# Shaping a minibinder against a flavodoxin/nitric oxide synthase sequence

The target, a flavodoxin/nitric oxide synthase sequence from Myxococcota: MEILLIVGSEMGNAEMVGDLVKDELESLGHTVEMITDGTLEELGLEDRSTLLIVSSTTGLGDIPQNIEPIWEALNEERPDLSHLKYGLVGMGDRNYKDTFCGGPRKWDALLSELGAAPAGEKLYLDATDNPCPDEDAIAWLPSWLEALSSST

The starting binder, 92 residues long: SLSFIEQLEKFLERVDKIEIKIKKYFKNKKDKKLEEKLLKVVNRNRKFIKKVLKEKKDKKKDKKKDKKEKKEDEETSADIKRLLRYLEYRIQ

Structure prediction before any mutation:
């Protein structure tokens, strides 16, 4: 299937996870377009069916600056996204409990509010548990792909 | 203890050392795709640290930090440290 992969990463951590997830999805026969910047118009969401968000959290629960303009445009324009299904891989640190995965959670809330349907489980990765979040994200992919097939 | 700016300067030195270690680790290895991904992360991290360092040095108002800014600086330092440890882990 065709997957639009949006990666929010200011310092490189989620970008590494995104790159490895893209490679894994392509090895399974999917087409992946990975975005780390751009405008809402450039994404062409009206022509997409499947979205994957891989994002860290910045500051006190904020969306990384590289993709924040896309989120803000979505929040202002509020297009109907009921044709989209999405997955979520969030990265955070449970030592900051009030802001754990705040950026990814803002994506989840907005996409759902605009009518997009989450598929499968949302994956929230805690930096204190595992030095290799990429392995956890890759291990999660089969269940997410299964959920996409069932919900279509 | 080091100020936030001093911590960032030390992180830049550590990033440069990690880059050398990555290149040395992969010199006789076949997995050039992994090397390329790790170096991409190194470059992104260096760029991020330089950006934050410039922002902190360019401030012109009195340097009293409020509680929110101090907490953000501490989280940023912790995140950078974890990323650097990840990079070192991948080349062991």

The binder's second and third helices cover the site. There the target offers a helix bearing Met16 and the acids Glu15, Asp19 and Asp23, loops bearing Met11, Leu60, Asp93 and Tyr96, and a stretch around Pro133. All structures and binding outcomes here are computed, not measured. Each trial makes swaps in the best binder so far, called the template.

## Trial 1

Swapping tyrosine 86 to phenylalanine and arginine 90 to tyrosine is predicted to strongly disfavor complex formation. The original side chains hold target Asp134 through a hydrogen bond and a salt bridge. Removing both may be costly, but the variant has no reliable placement to inspect.

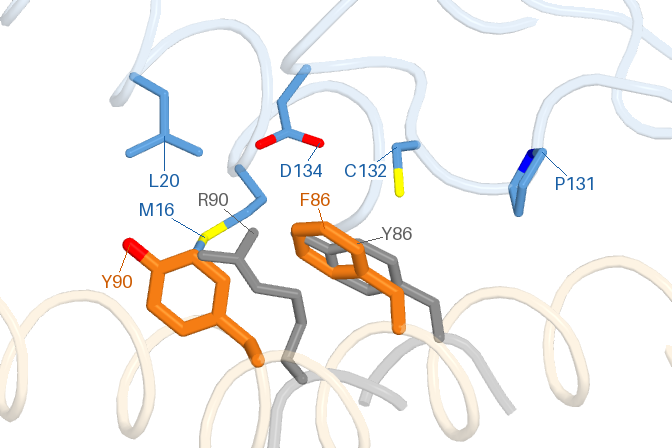
Tyrosine 86 to phenylalanine and arginine 90 to tyrosine near target Met16 and Asp134, with old side chains gray, new ones orange and target residues blue. The close-ups each come from a single predicted structure, whose polar contacts are dashed; the discussion ignores those that don't recur across predictions.

## Trial 2

With lysine 37 to arginine and glutamate 75 to histidine, the model suggests enhanced recognition of the target. Binder Arg37 keeps the salt bridge to target Asp23, while His75 adds target Leu60 to its Tyr96 contact. A ring may suit this hydrophobic pair better than a carboxylate. The variant becomes the template.

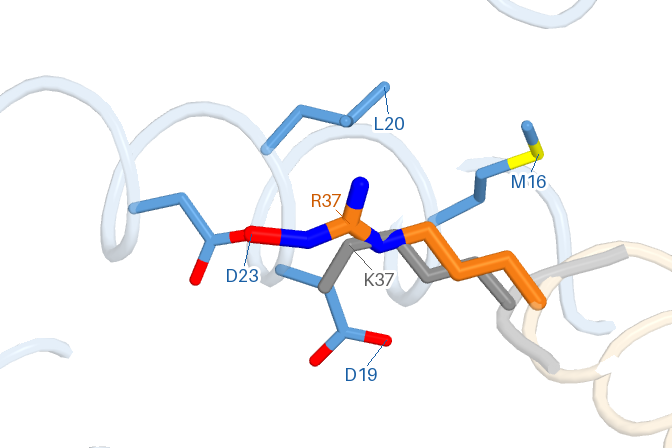
Lysine 37 to arginine near target Leu20 and Asp23.

## Trial 3

Grafting glutamate 74 to aspartate, leucine 83 to phenylalanine, tyrosine 86 to proline and arginine 90 to methionine onto the template greatly loosens its predicted grip. No dependable complex emerges. Proline is one suspect, since it disrupts helices and removes the ring lying against target Pro131 and Cys132.

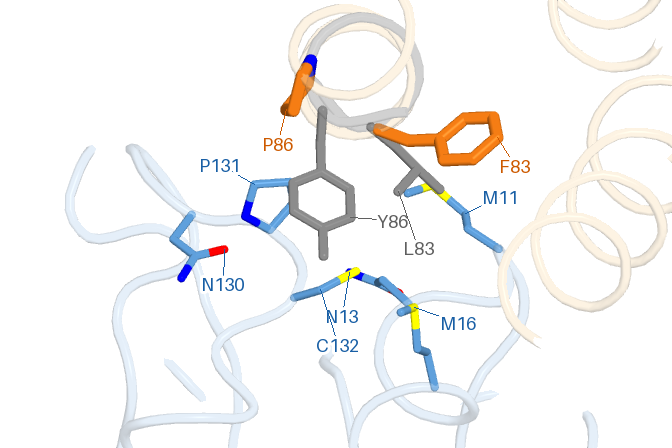
Tyrosine 86 to proline and leucine 83 to phenylalanine, laid onto the template's pose near target Met11, Asn13 and Cys132.

## Trial 4

With leucine 38 to phenylalanine, histidine 75 to asparagine and aspartate 79 to arginine, predicted affinity sinks below the template's. Binder Arg79 gains a hydrogen bond to the target's Thr57 backbone, and Phe38 still meets target Met16. However, binder positions 71 and 75 both lose target Leu60, which may outweigh the gain.

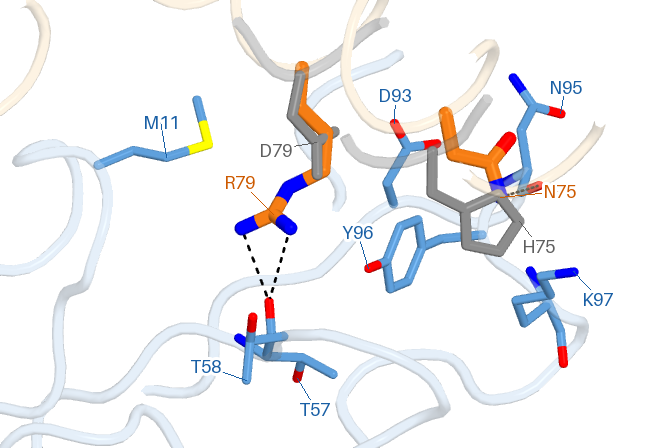
Histidine 75 to asparagine and aspartate 79 to arginine near target Met11, Thr57 and Tyr96.

## Trial 5

The arginine 44 to tyrosine variant loses predicted affinity. Its salt bridge to target Glu15 becomes a hydrogen bond, and the ring touches target Met11 and Gly12. The broader contact apparently does not repay the lost charge pairing in this template.

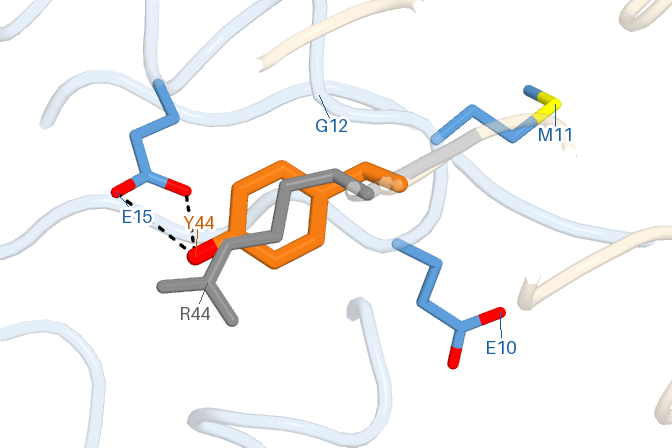
Arginine 44 to tyrosine near target Met11, Gly12 and Glu15.

## Trial 6

Swapping arginine 44 to aspartate is expected to make a far looser binder, and the model cannot place it convincingly. An acid replaces the partner of target Glu15, so repulsion is a plausible cause in this setting.

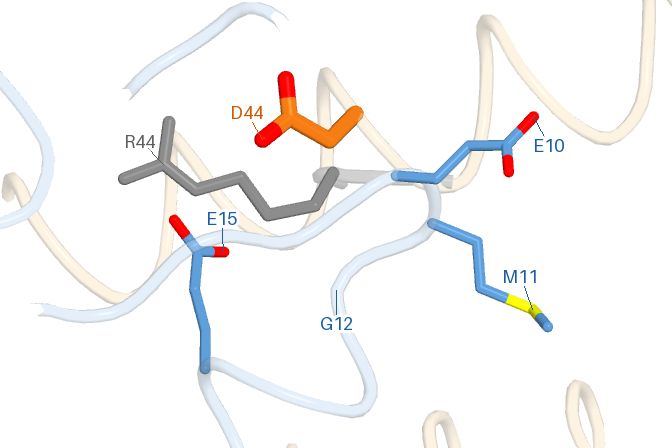
Arginine 44 to aspartate near target Gly12 and Glu15.

## Trial 7

Combining arginine 37 to leucine, asparagine 45 to tryptophan and leucine 83 to isoleucine is predicted to strongly disfavor complex formation. Leucine cannot form the salt bridge to target Asp23, and tryptophan may crowd the close backbone approach to target Met11. Without a trustworthy structure, both explanations are tentative.

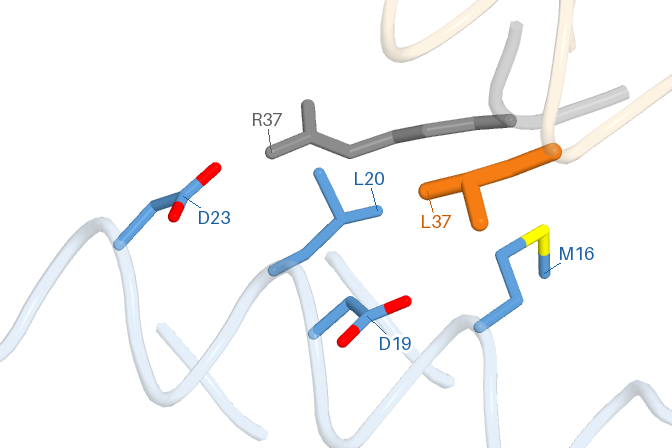
Arginine 37 to leucine near target Leu20 and Asp23.

## Trial 8

For leucine 38 to phenylalanine, asparagine 45 to arginine and arginine 82 to tyrosine, the model suggests severely hindered recognition and offers no settled pose. The swaps bring bulky groups toward target Met16, Met11 and Asp93, respectively, so crowding is possible.

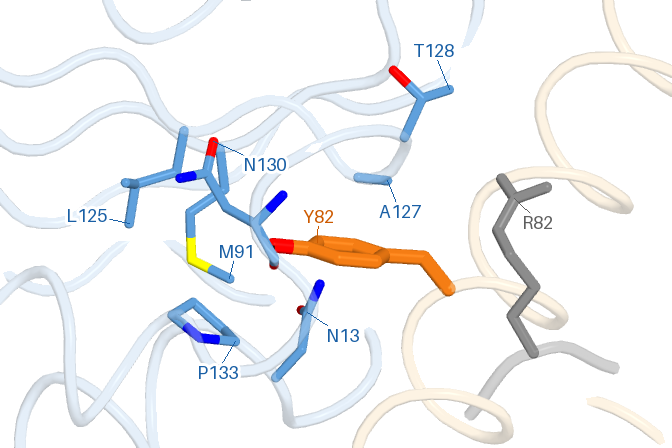
Arginine 82 to tyrosine near target Ala127 and Thr128.

## Trial 9

Grafting valine 41 to phenylalanine and leucine 83 to phenylalanine onto the template loosens its predicted grip. Both rings touch more of the target around Gly12, and new salt bridges appear elsewhere. These contacts do not explain the decline, though the surface may fit smaller side chains better.

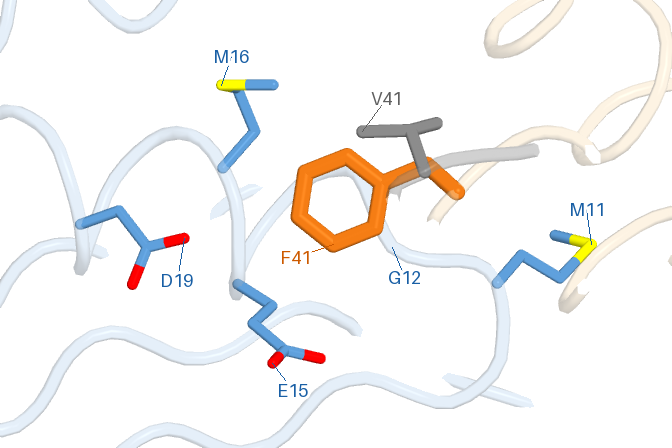
Valine 41 to phenylalanine near target Gly12, Glu15 and Met16.

## Trial 10

With asparagine 45 to serine, lysine 71 to leucine and aspartate 79 to serine, predicted affinity rises above the template's. The new residues only graze target Met11 or Leu60. However, an acid near target Asp93 is gone, and binder Arg37 gains a salt bridge to target Asp19. Less repulsion and an easier fit may both contribute. All three swaps carry forward.

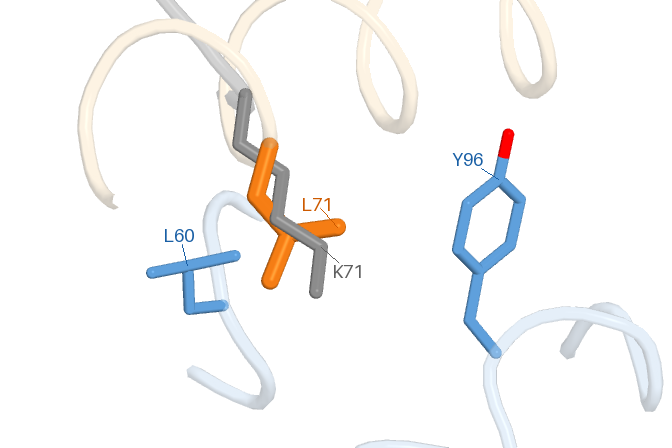
Lysine 71 to leucine near target Leu60 and Tyr96.

## Trial 11

The glutamate 74 to histidine variant roughly keeps its predicted affinity. Close contact and a backbone hydrogen bond with target Tyr96 fade to a light touch, suggesting that they contribute little. The template stays.

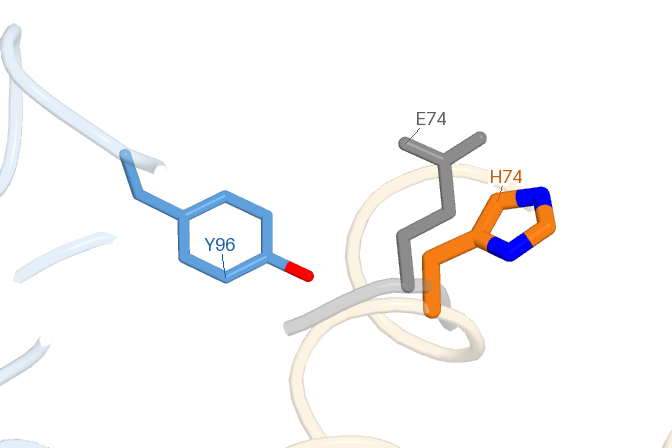
Glutamate 74 to histidine beside target Tyr96.

## Trial 12

Swapping leucine 34 to methionine, leucine 83 to valine, tyrosine 86 to phenylalanine and arginine 90 to phenylalanine is expected to make a tighter binder. The polar links to target Asp134 disappear. Instead, binder Phe86 rests against target Asn13, Met16, Val17 and Pro133, and Phe90 joins it on Met16. Val83 keeps its predecessor's contacts, while Met34 only brushes the target.

Hydrophobic burial plausibly compensates, and all four swaps enter the template. Phe86 also appears in trial 1, so its value seems to depend on its surroundings.

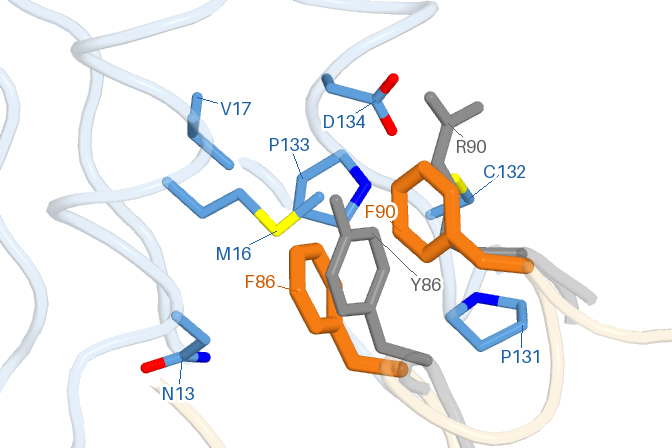
Tyrosine 86 to phenylalanine and arginine 90 to phenylalanine near target Met16, Val17 and Pro133.

## Trial 13

Combining arginine 44 to aspartate and glutamate 72 to leucine is predicted to favor complex formation. Binder Leu72 covers target Gly59 as well as Leu60, and Ser45 gains a hydrogen bond to the target's Met11 backbone. Binder Asp44 gives up the salt bridge and sits near the like charge of target Glu15.

Both swaps carry forward. The contrast with trial 6 may reflect Leu72 or the template's intervening changes; it does not show that aspartate itself helps.

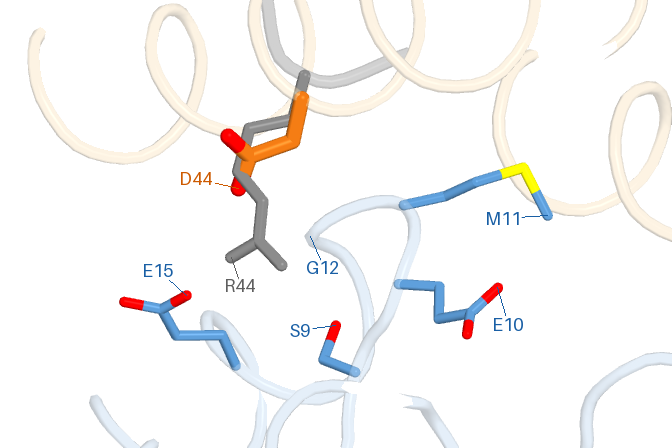
Arginine 44 to aspartate near target Met11 and Glu15.

## Trial 14

With lysine 51 to arginine and leucine 72 to lysine, the model suggests essentially unchanged recognition. Binder position 51 trades a hydrogen bond to target Gln65 for a salt bridge to Glu10. Binder Lys72 still covers target Gly59 and Leu60, perhaps because its hydrocarbon stem can stand in for leucine. The template stays.

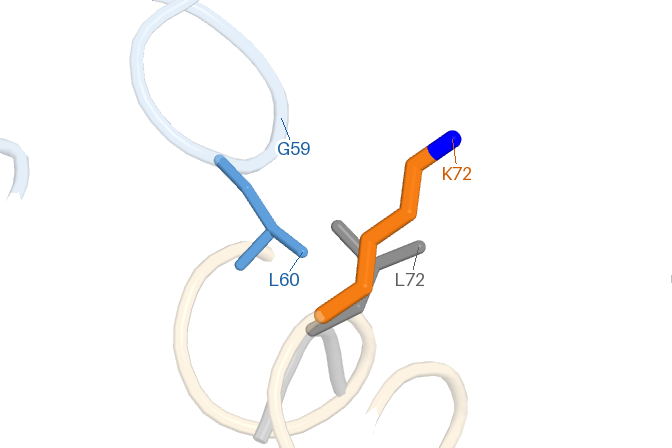
Leucine 72 to lysine near target Gly59 and Leu60.

## Trial 15

Grafting valine 41 to isoleucine, isoleucine 80 to valine and phenylalanine 90 to tyrosine onto the template loosens its predicted grip. The first two positions keep their partners, but binder Tyr90 loses target Leu20 and Asp134, and Phe86 loses target Val17. The added hydroxyl may unsettle this hydrophobic cluster, although the swaps are not tested separately.

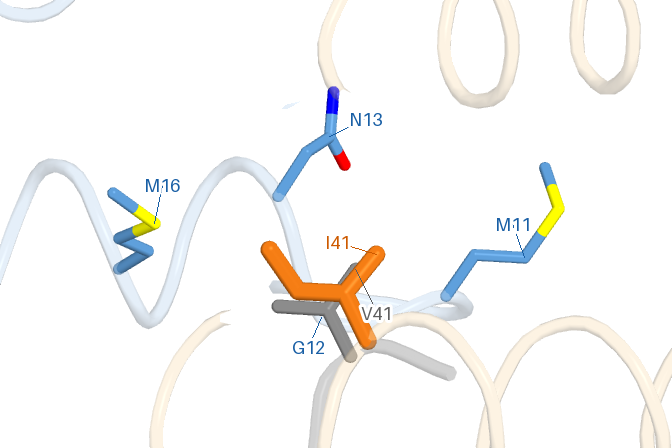
Valine 41 to isoleucine near target Gly12, Asn13 and Met16.

## Trial 16

With arginine 82 to asparagine, predicted affinity rises above the template's. A hydrogen bond replaces the salt bridge to target Asp93, and contact with target Ala127 persists. The shorter side chain may fit with less strain or lose less freedom on binding. This variant becomes the template.

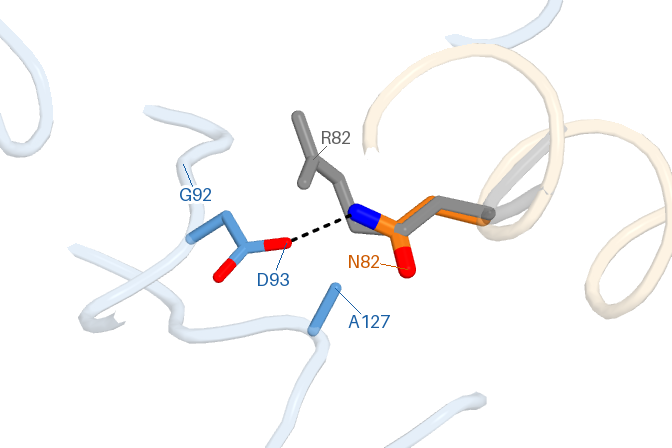
Arginine 82 to asparagine near target Asp93 and Ala127.

## Trial 17

The variant with arginine 37 to glutamine and aspartate 44 to asparagine loses predicted affinity. Binder Asn44 removes the like charge near target Glu15, but Gln37 forfeits salt bridges to target Asp19 and Asp23. That loss probably dominates.

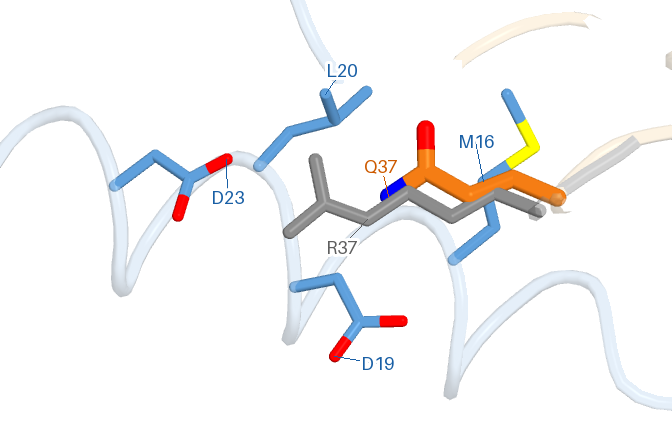
Arginine 37 to glutamine near target Met16, Asp19 and Asp23.

## Trial 18

Swapping glutamate 74 to aspartate is expected to leave the binder neither tighter nor looser. Binder Asp74 gains contact and a backbone hydrogen bond with target Tyr96, but as in trial 11, this interaction seems to matter little. The template stays.

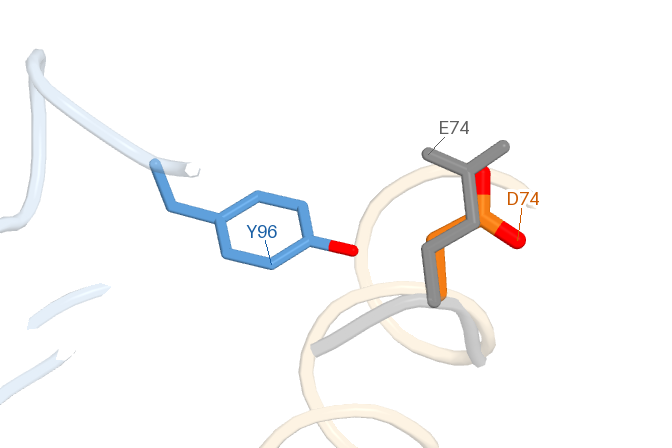
Glutamate 74 to aspartate beside target Tyr96.

## What the target favors

The best design comes from trial 16 and is predicted to bind far better than the start, with a confidently modelled interface.

Its sequence: SLSFIEQLEKFLERVDKIEIKIKKYFKNKKDKKMEERLLKVVNDSRKFIKKVLKEKKDKKKDKKKDKKEKLLDEHTSASIKNVLRFLEYFIQ

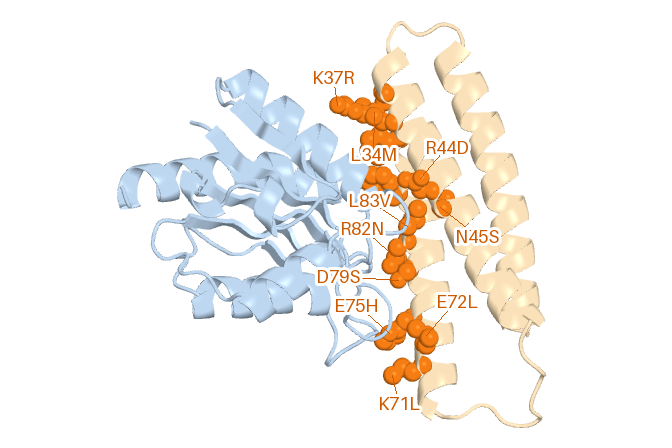
The final complex, with the target pale blue, the binder pale orange and side chains that differ from the start as orange spheres.

The predictions favor hydrophobic cover for target Met11 and Met16. Binder Phe48, Ile80 and Val83 surround the first, while Leu38, Val41, Phe86 and Phe90 gather on the second. Binder His75 and the hydrocarbon portions of residues 68, 71 and 72 cover the target's Gly59–Leu60 loop.

Positive charge appears most useful at binder position 37, facing target Asp19 and Asp23, while binder Lys40 pairs with target Glu15. Opposite target Asp93, the predictions favor small neutral polar residues, with Asn82 supported by a single swap and Ser79 only in combination. Position 74 tolerates change, whereas position 44 depends on context.

The predictions argue against enlarging binder positions 41, 45 and 83, placing proline at 86 or tyrosine at 90, and neutralizing 37. These cautions all come from combined swaps, so each needs its own trial before it becomes a rule.